Researcher: The target is an HTH domain-containing protein from a Chloroflexota bacterium.

Target sequence: MARDTIRAVRLVYLYDLLKQEPQSIRDLALQCGVSNDTITRDLVDLQLAPMCLRLRALDGRWTVAEERDG

Starting nanobody, numbered sequentially along the chain: QVQLVETGGGLVQPGGSLRLSCTASGFNSTGYWMTWYRQAPGKQRELVAVISSDSSYTNYTDSVRGRFTISRDNTKNMVYLQMNSLKPEDTAVYYCNVFGSDSWGQGTQVTVSS

This is the structural model for those sequences.
């Protein structure tokens, strides 16, 4: 099955969305057509190997954090 | 008032073990995904472990996989981090939080030194 291809495409899309503006899990789920729990797992996995993204949330909105994100 | 309080830190020798506890007060943590983060001196806070609300999903940063175990007891509103085979690189302040929260507690200091 090609489910890991579908997820890989979603993870890239999430990264692009998070780079553009802070977004809530609910909005990300709506944009990706998946459940809130699916987005939550994606956000966890993006922060871990191999992606190792630095993400942050402020008032429930997620974005890519820089090393001195202020 | 909503608070998460981390306890169980201390000074241990390399190869030793510690069990960290996270007590939630002022809210029911059982519906939330819970996390442990750590921050070493001069470094940014990093995700260490995560557990889903029903404990069906856990994940870890690679450097602690196989050594640390996150768990929760929803009847006690508690989250735990069992830390085995500790290394000097594990030295940090450890924080418990709700996944996605930008509010941080005091944390608990873990120091691994001979």
């Amino acid at each position: 099955m090609a489910r890991d291809t579908i997820r890989a495409v979603r993870l890239v899309y999430l990264y692009d969305l998070l780079k553009q503006e802070p977004q809530s899990i609910r909005d990300l789920a709506l944009q990706c057509g998946v459940s809130n729990d699916t987005i939550t797992r994606d956000l966890v996995d993006l922060q871990l190997a191999p992606m190792c993204l630095r993400l942050r949330a402020l008032d429930g909105r997620w974005t890519v954090a820089e090393e001195r994100d202020g | 008032q909503v608070q998460l309080v981390e306890t169980g830190g201390g000074l241990v020798q390399p190869g030793g073990s510690l069990r960290l506890s996270c007590t939630a007060s002022g809210f029911n943590s059982t519906g939330y995904w819970m996390t442990w983060y750590r921050q070493a001196p001069g470094k940014q806070r990093e995700l260490v472990a995560v557990i889903s609300s029903d404990s069906s999903y856990t994940n870890y940063t690679d450097s602690v996989r196989g050594r640390f175990t996150i768990s929760r007891d929803n009847t006690k509103n508690m989250v735990y981090l069992q830390m085995n085979s500790l290394k000097p690189e594990d030295t940090a302040v450890y924080y418990c939080n709700v996944f996605g929260s930008d509010s941080w507690g005091q944390g608990t200091q873990v120091t691994v030194s001979s």

Modeller: All the structures and outcomes here are computed predictions of the binding interface, not measurements.

Researcher: The first trial is F99M, in the binder's CDR3. What happens?

Modeller: Predicted binding is essentially unchanged, so the starting design remains the template, our running best. F99 rests against the target's T40, L43, V44 and W62, and methionine keeps all but L43. This largely hydrophobic patch apparently does not need an aromatic ring.

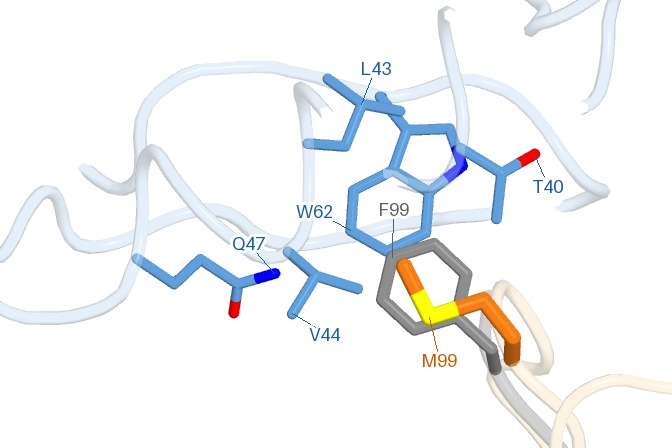
F99M beside target T40, L43, V44, Q47 and W62, with the old side chain gray, the new one orange and target residues blue. In every panel, a dashed line is a polar contact in that particular model; the description keeps to bonds found in a majority of the models.

Researcher: What about Y57I, in CDR2?

Modeller: Computed binding goes down. The tyrosine lies against target R41 and hydrogen-bonds to target D45. Isoleucine has no hydroxyl to make that bond, a plausible cause, though its own placement is uncertain.

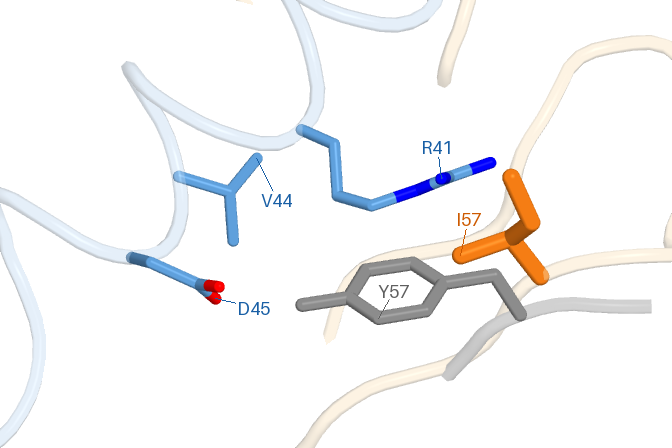
Y57I with target R41, V44 and D45.

Researcher: And N59F, in the same loop?

Modeller: Predicted affinity is much lower. Binder N59 also hydrogen-bonds to the target's D45, and touches its L48. The variant has no reliable pose, but a bulky ring with no hydrogen-bond donor is probably a poor neighbour for that carboxylate.

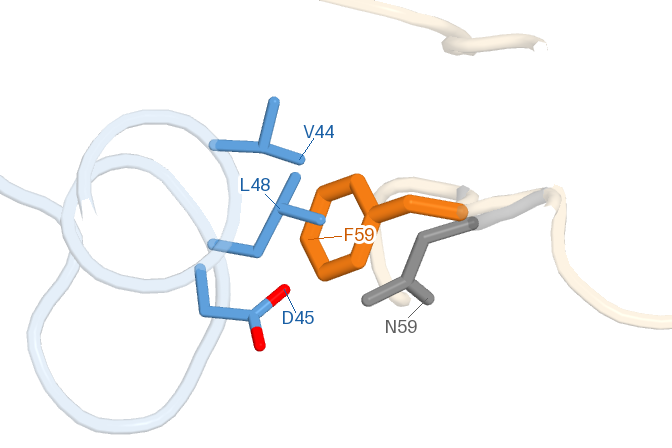
N59F laid onto the earlier design's pose, with target V44, D45 and L48.

Researcher: How does V50I, also in CDR2, fare?

Modeller: It reduces predicted binding. Binder V50 sits against V44 on a target helix. There may be no room for an extra carbon, but the modelled arrangement is too uncertain to show that.

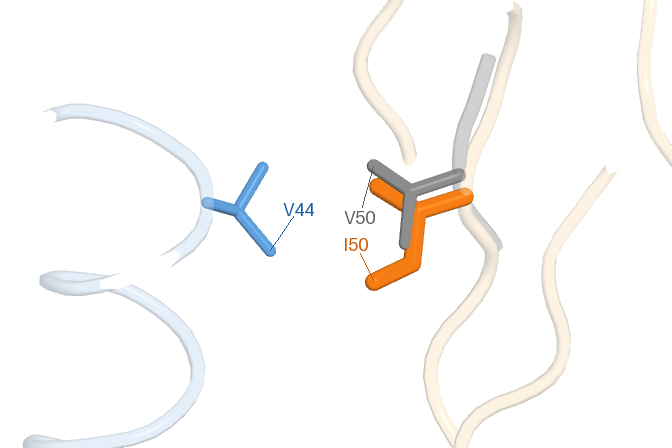
V50I with target V44.

Researcher: What does N59M do?

Modeller: Computed binding goes down, though less than with phenylalanine, and the pose is doubtful. Neither replacement can reproduce asparagine's hydrogen bond to target D45, which suggests that this position needs its polar group.

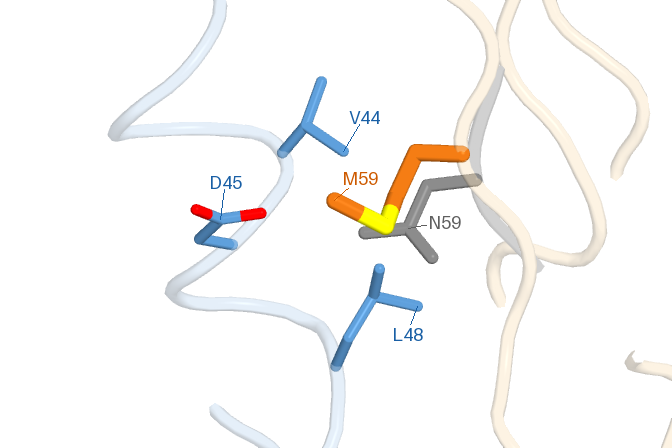
N59M with target V44, D45 and L48.

Researcher: Next is F99V.

Modeller: Predicted binding is improved, and this becomes the template. Valine keeps the target's V44 and W62 while giving up T40 and L43. Meanwhile W33, in the binder's CDR1, gains a hydrogen bond to target D37. A compact side chain may let the surrounding interface settle better than phenylalanine or the long methionine does.

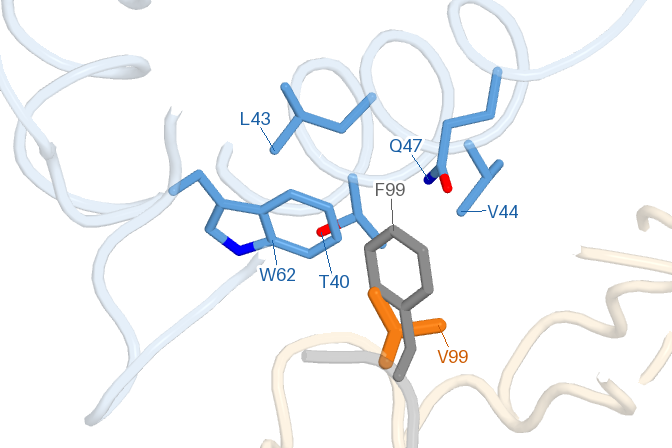
F99V with target T40, L43, V44, Q47 and W62.

Researcher: And V50T on that template?

Modeller: Predicted affinity holds about steady, so the template keeps valine. Threonine has nearly the same shape and meets target V44 just as valine does. Together with the isoleucine result, this suggests that size matters more here than strict hydrophobicity.

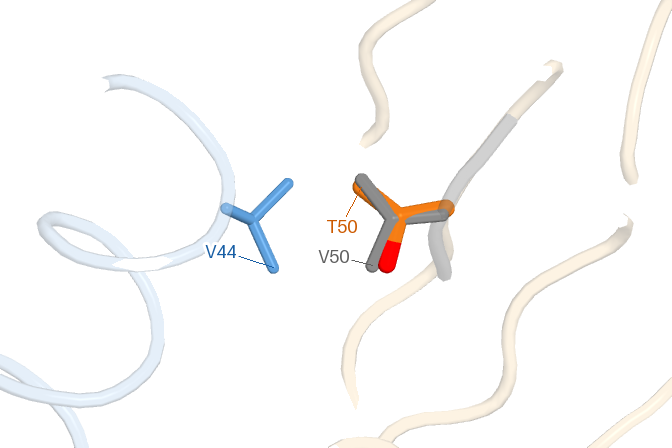
V50T with target V44.

Researcher: What comes of D102W, in CDR3?

Modeller: Predicted affinity is lower. The aspartate touches target L58 and sits near the like charge of target D59. Tryptophan removes that repulsion but finds only R56 on the target's strand, perhaps too little support for so large a ring.

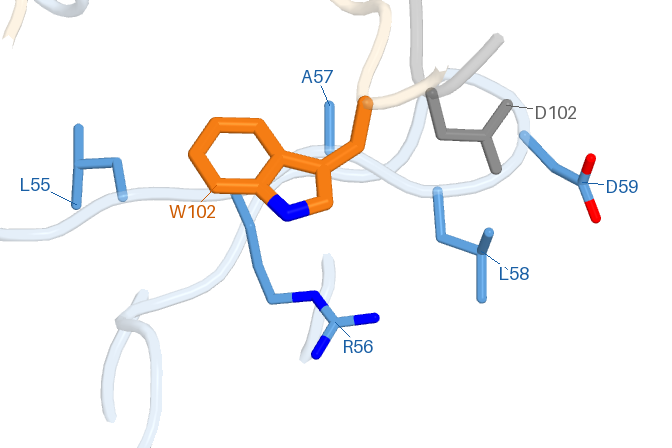
D102W with target L55, R56, A57, L58 and D59.

Researcher: What about W33D, V50A, Y57E and G100L together?

Modeller: Computed binding drops sharply, and none of the new side chains can be placed reliably. In the template, W33 bonds to the target's D37 and covers its T40 and R41, while binder G100 only grazes target A57, G60 and W62. The edits remove two aromatic rings and put acids where target D37 and D45 could repel them. They also shrink the contact at binder position 50 and add bulk at 100, so no single edit can be blamed.

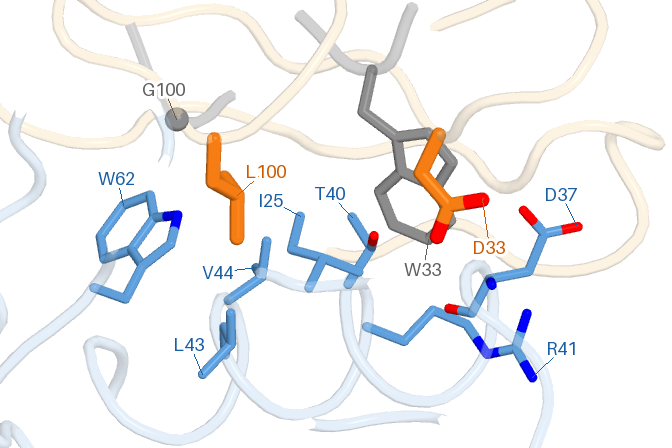
W33D and G100L with target I25, D37, T40, R41, L43, V44 and W62.

Researcher: How does Y57Q do?

Modeller: Predicted binding is reduced. Glutamine hydrogen-bonds to target R41, but tyrosine's packing there and its bond to target D45 are gone. The new bond does not seem to repay the loss.

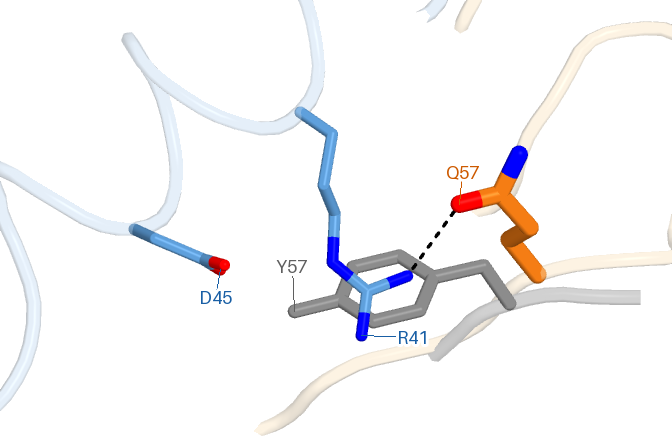
Y57Q with target R41 and D45.

Researcher: And Y57N?

Modeller: Computed binding goes down. Asparagine still leans on target R41 but makes no bond to target D45. Considering isoleucine, glutamine and asparagine together, tyrosine's advantage is probably that it offers both a broad ring for the arginine and a hydroxyl that reaches the aspartate.

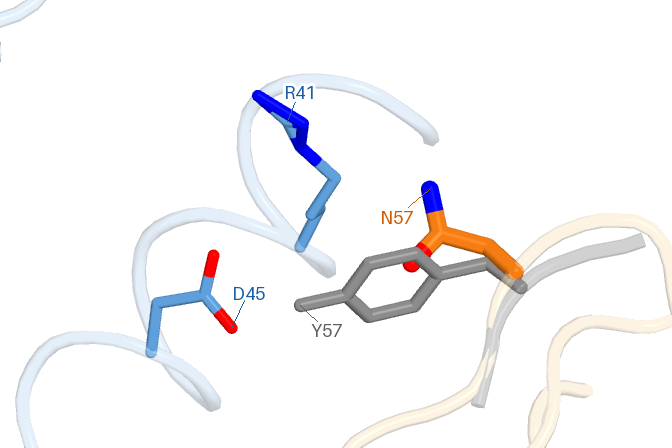
Y57N with target R41 and D45.

Researcher: What happens with G100S, in CDR3?

Modeller: Predicted affinity is higher, and serine joins V99 in the template. Where glycine hardly meets the target, serine both nestles against target W62 and hydrogen-bonds to it. That apparently outweighs binder V99 losing touch with target V44.

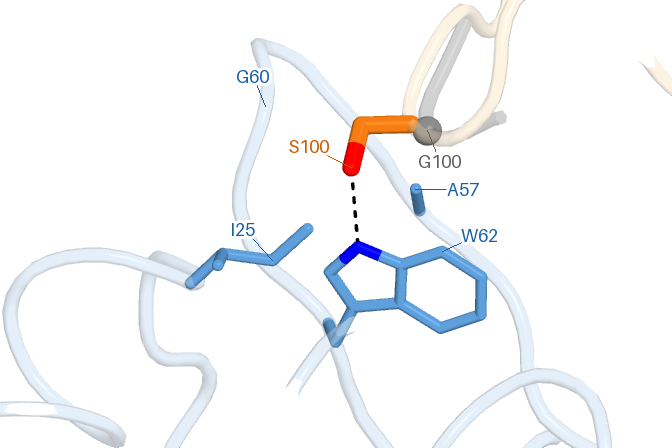
G100S with target I25, A57, G60 and W62.

Researcher: The next trial combines T30S, V50T, S100E and D102W.

Modeller: Computed binding goes up, and all four edits enter the template. Binder position 30, in CDR1, has no steady target contact before or after, and T50 stays against target V44. The main changes are in CDR3. E100 trades serine's bond to target W62 for packing against target I25 and T40, and V99 regains target V44. D102 had a hydrogen bond to the backbone of target D59 but sat near its negative charge, whereas W102 spreads over the target's L55, R56, A57 and W62.

That is a much broader seat than the tryptophan found before. The different residue at binder position 100 may help it fit, but this trial cannot divide the credit.

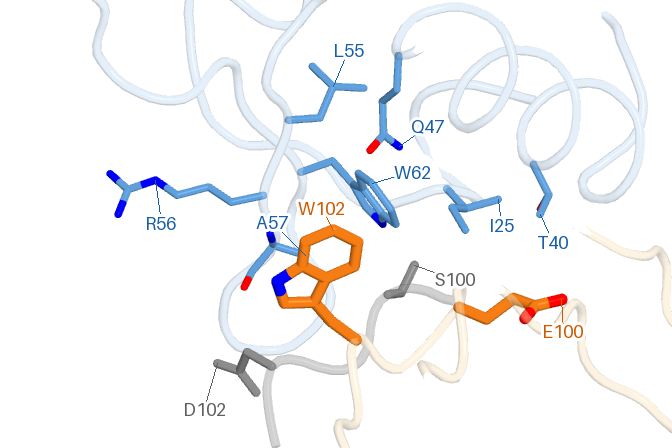
D102W and S100E with target I25, T40, Q47, L55, R56, A57 and W62.

Researcher: What about Y32H, T50V, V99F and W102D together?

Modeller: Predicted binding is greatly reduced. Binder position 32, in CDR1, makes no lasting contact either way, and V50 still meets target V44. F99 adds target I25 to valine's contacts, and E100 gains packing and a hydrogen bond with target W62. However, D102 abandons the tryptophan's whole patch and sits near target D59, and the binder's framework Y37 loses a hydrogen bond to target Q47. Those losses may dominate, though the four edits are not separated here.

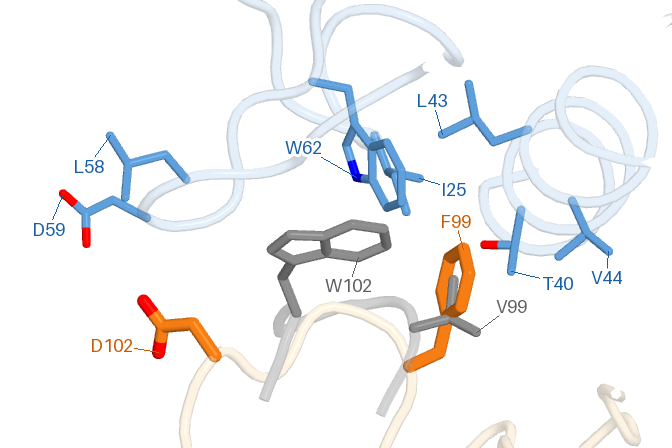
V99F and W102D with target I25, T40, L43, V44, L58, D59 and W62.

Researcher: And W102D alone?

Modeller: Predicted affinity is far lower. Contacts with the target's L55, R56, A57 and W62 give way to a touch on its L58 and a like charge near its D59. Binder Y37 again loses its bond to target Q47. So tryptophan matters in this template, although the same residue lowers computed binding in the earlier one. Its value seems to depend on whether the surrounding residues let it lie along the target's strand.

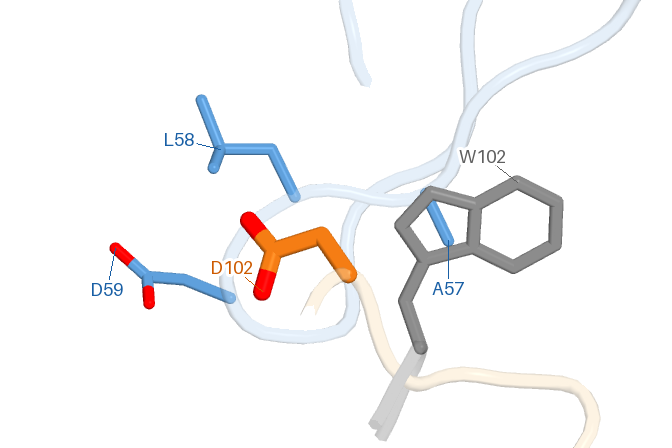
W102D with target A57, L58 and D59, the old binder laid onto the new pose.

Researcher: What does V99F do alone?

Modeller: Computed binding falls steeply. Phenylalanine keeps valine's contacts with the target's T40, V44 and W62 and adds L43. Yet binder W102 comes away from target L55 and R56, and binder Y37 loses its bond to target Q47. The larger ring probably disturbs its neighbours' fit, so an extra contact at one position comes at a cost elsewhere.

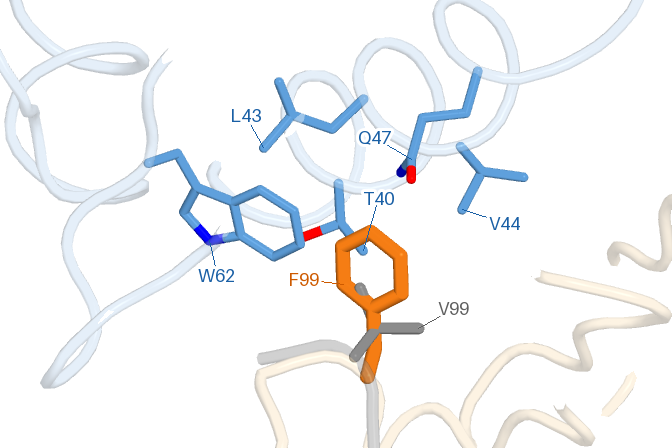
V99F with target T40, L43, V44, Q47 and W62.

Researcher: Which design is best overall?

Modeller: The template that emerges from the T30S, V50T, S100E and D102W trial. Relative to the start it carries T30S, V50T, F99V, G100E and D102W. Its predicted affinity is much higher, and its interface is modelled with confidence.

Final sequence: QVQLVETGGGLVQPGGSLRLSCTASGFNSSGYWMTWYRQAPGKQRELVATISSDSSYTNYTDSVRGRFTISRDNTKNMVYLQMNSLKPEDTAVYYCNVVESWSWGQGTQVTVSS

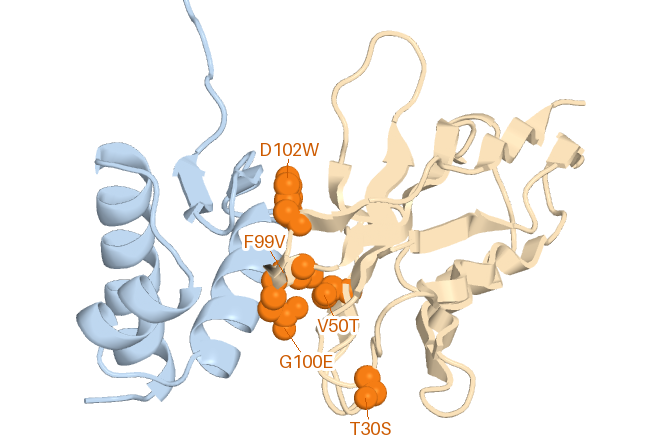
The whole final complex, with the target pale blue, the binder pale orange and the side chains that differ from the start as orange spheres.

Researcher: What does this target want from a binder?

Modeller: Along the target's helix, the predictions favor keeping tyrosine at binder position 57 and asparagine at 59, both bonded to target D45. Position 50 suits a small branched residue, valine or threonine, against target V44. Binder W33 covers the target's D37, T40, R41 and V44, though it is never edited alone. The framework takes part too, untested by edits: binder Y37 bonds to target Q47, binder Q44 bonds to target R54, and binder L47 meets the target's V44, Q47 and L48.

In CDR3, they favor a compact valine at 99 and a side chain at 100 that reaches the target, either serine at its W62 or, in the final combination, glutamate at its I25 and T40. Tryptophan is favored at 102, provided it can lie across the target's L55, R56, A57 and W62.

They argue against isoleucine at binder position 50, replacing the hydrogen-bond donors at 57 and 59, phenylalanine at 99, and returning to aspartate at 102 once the tryptophan is well seated.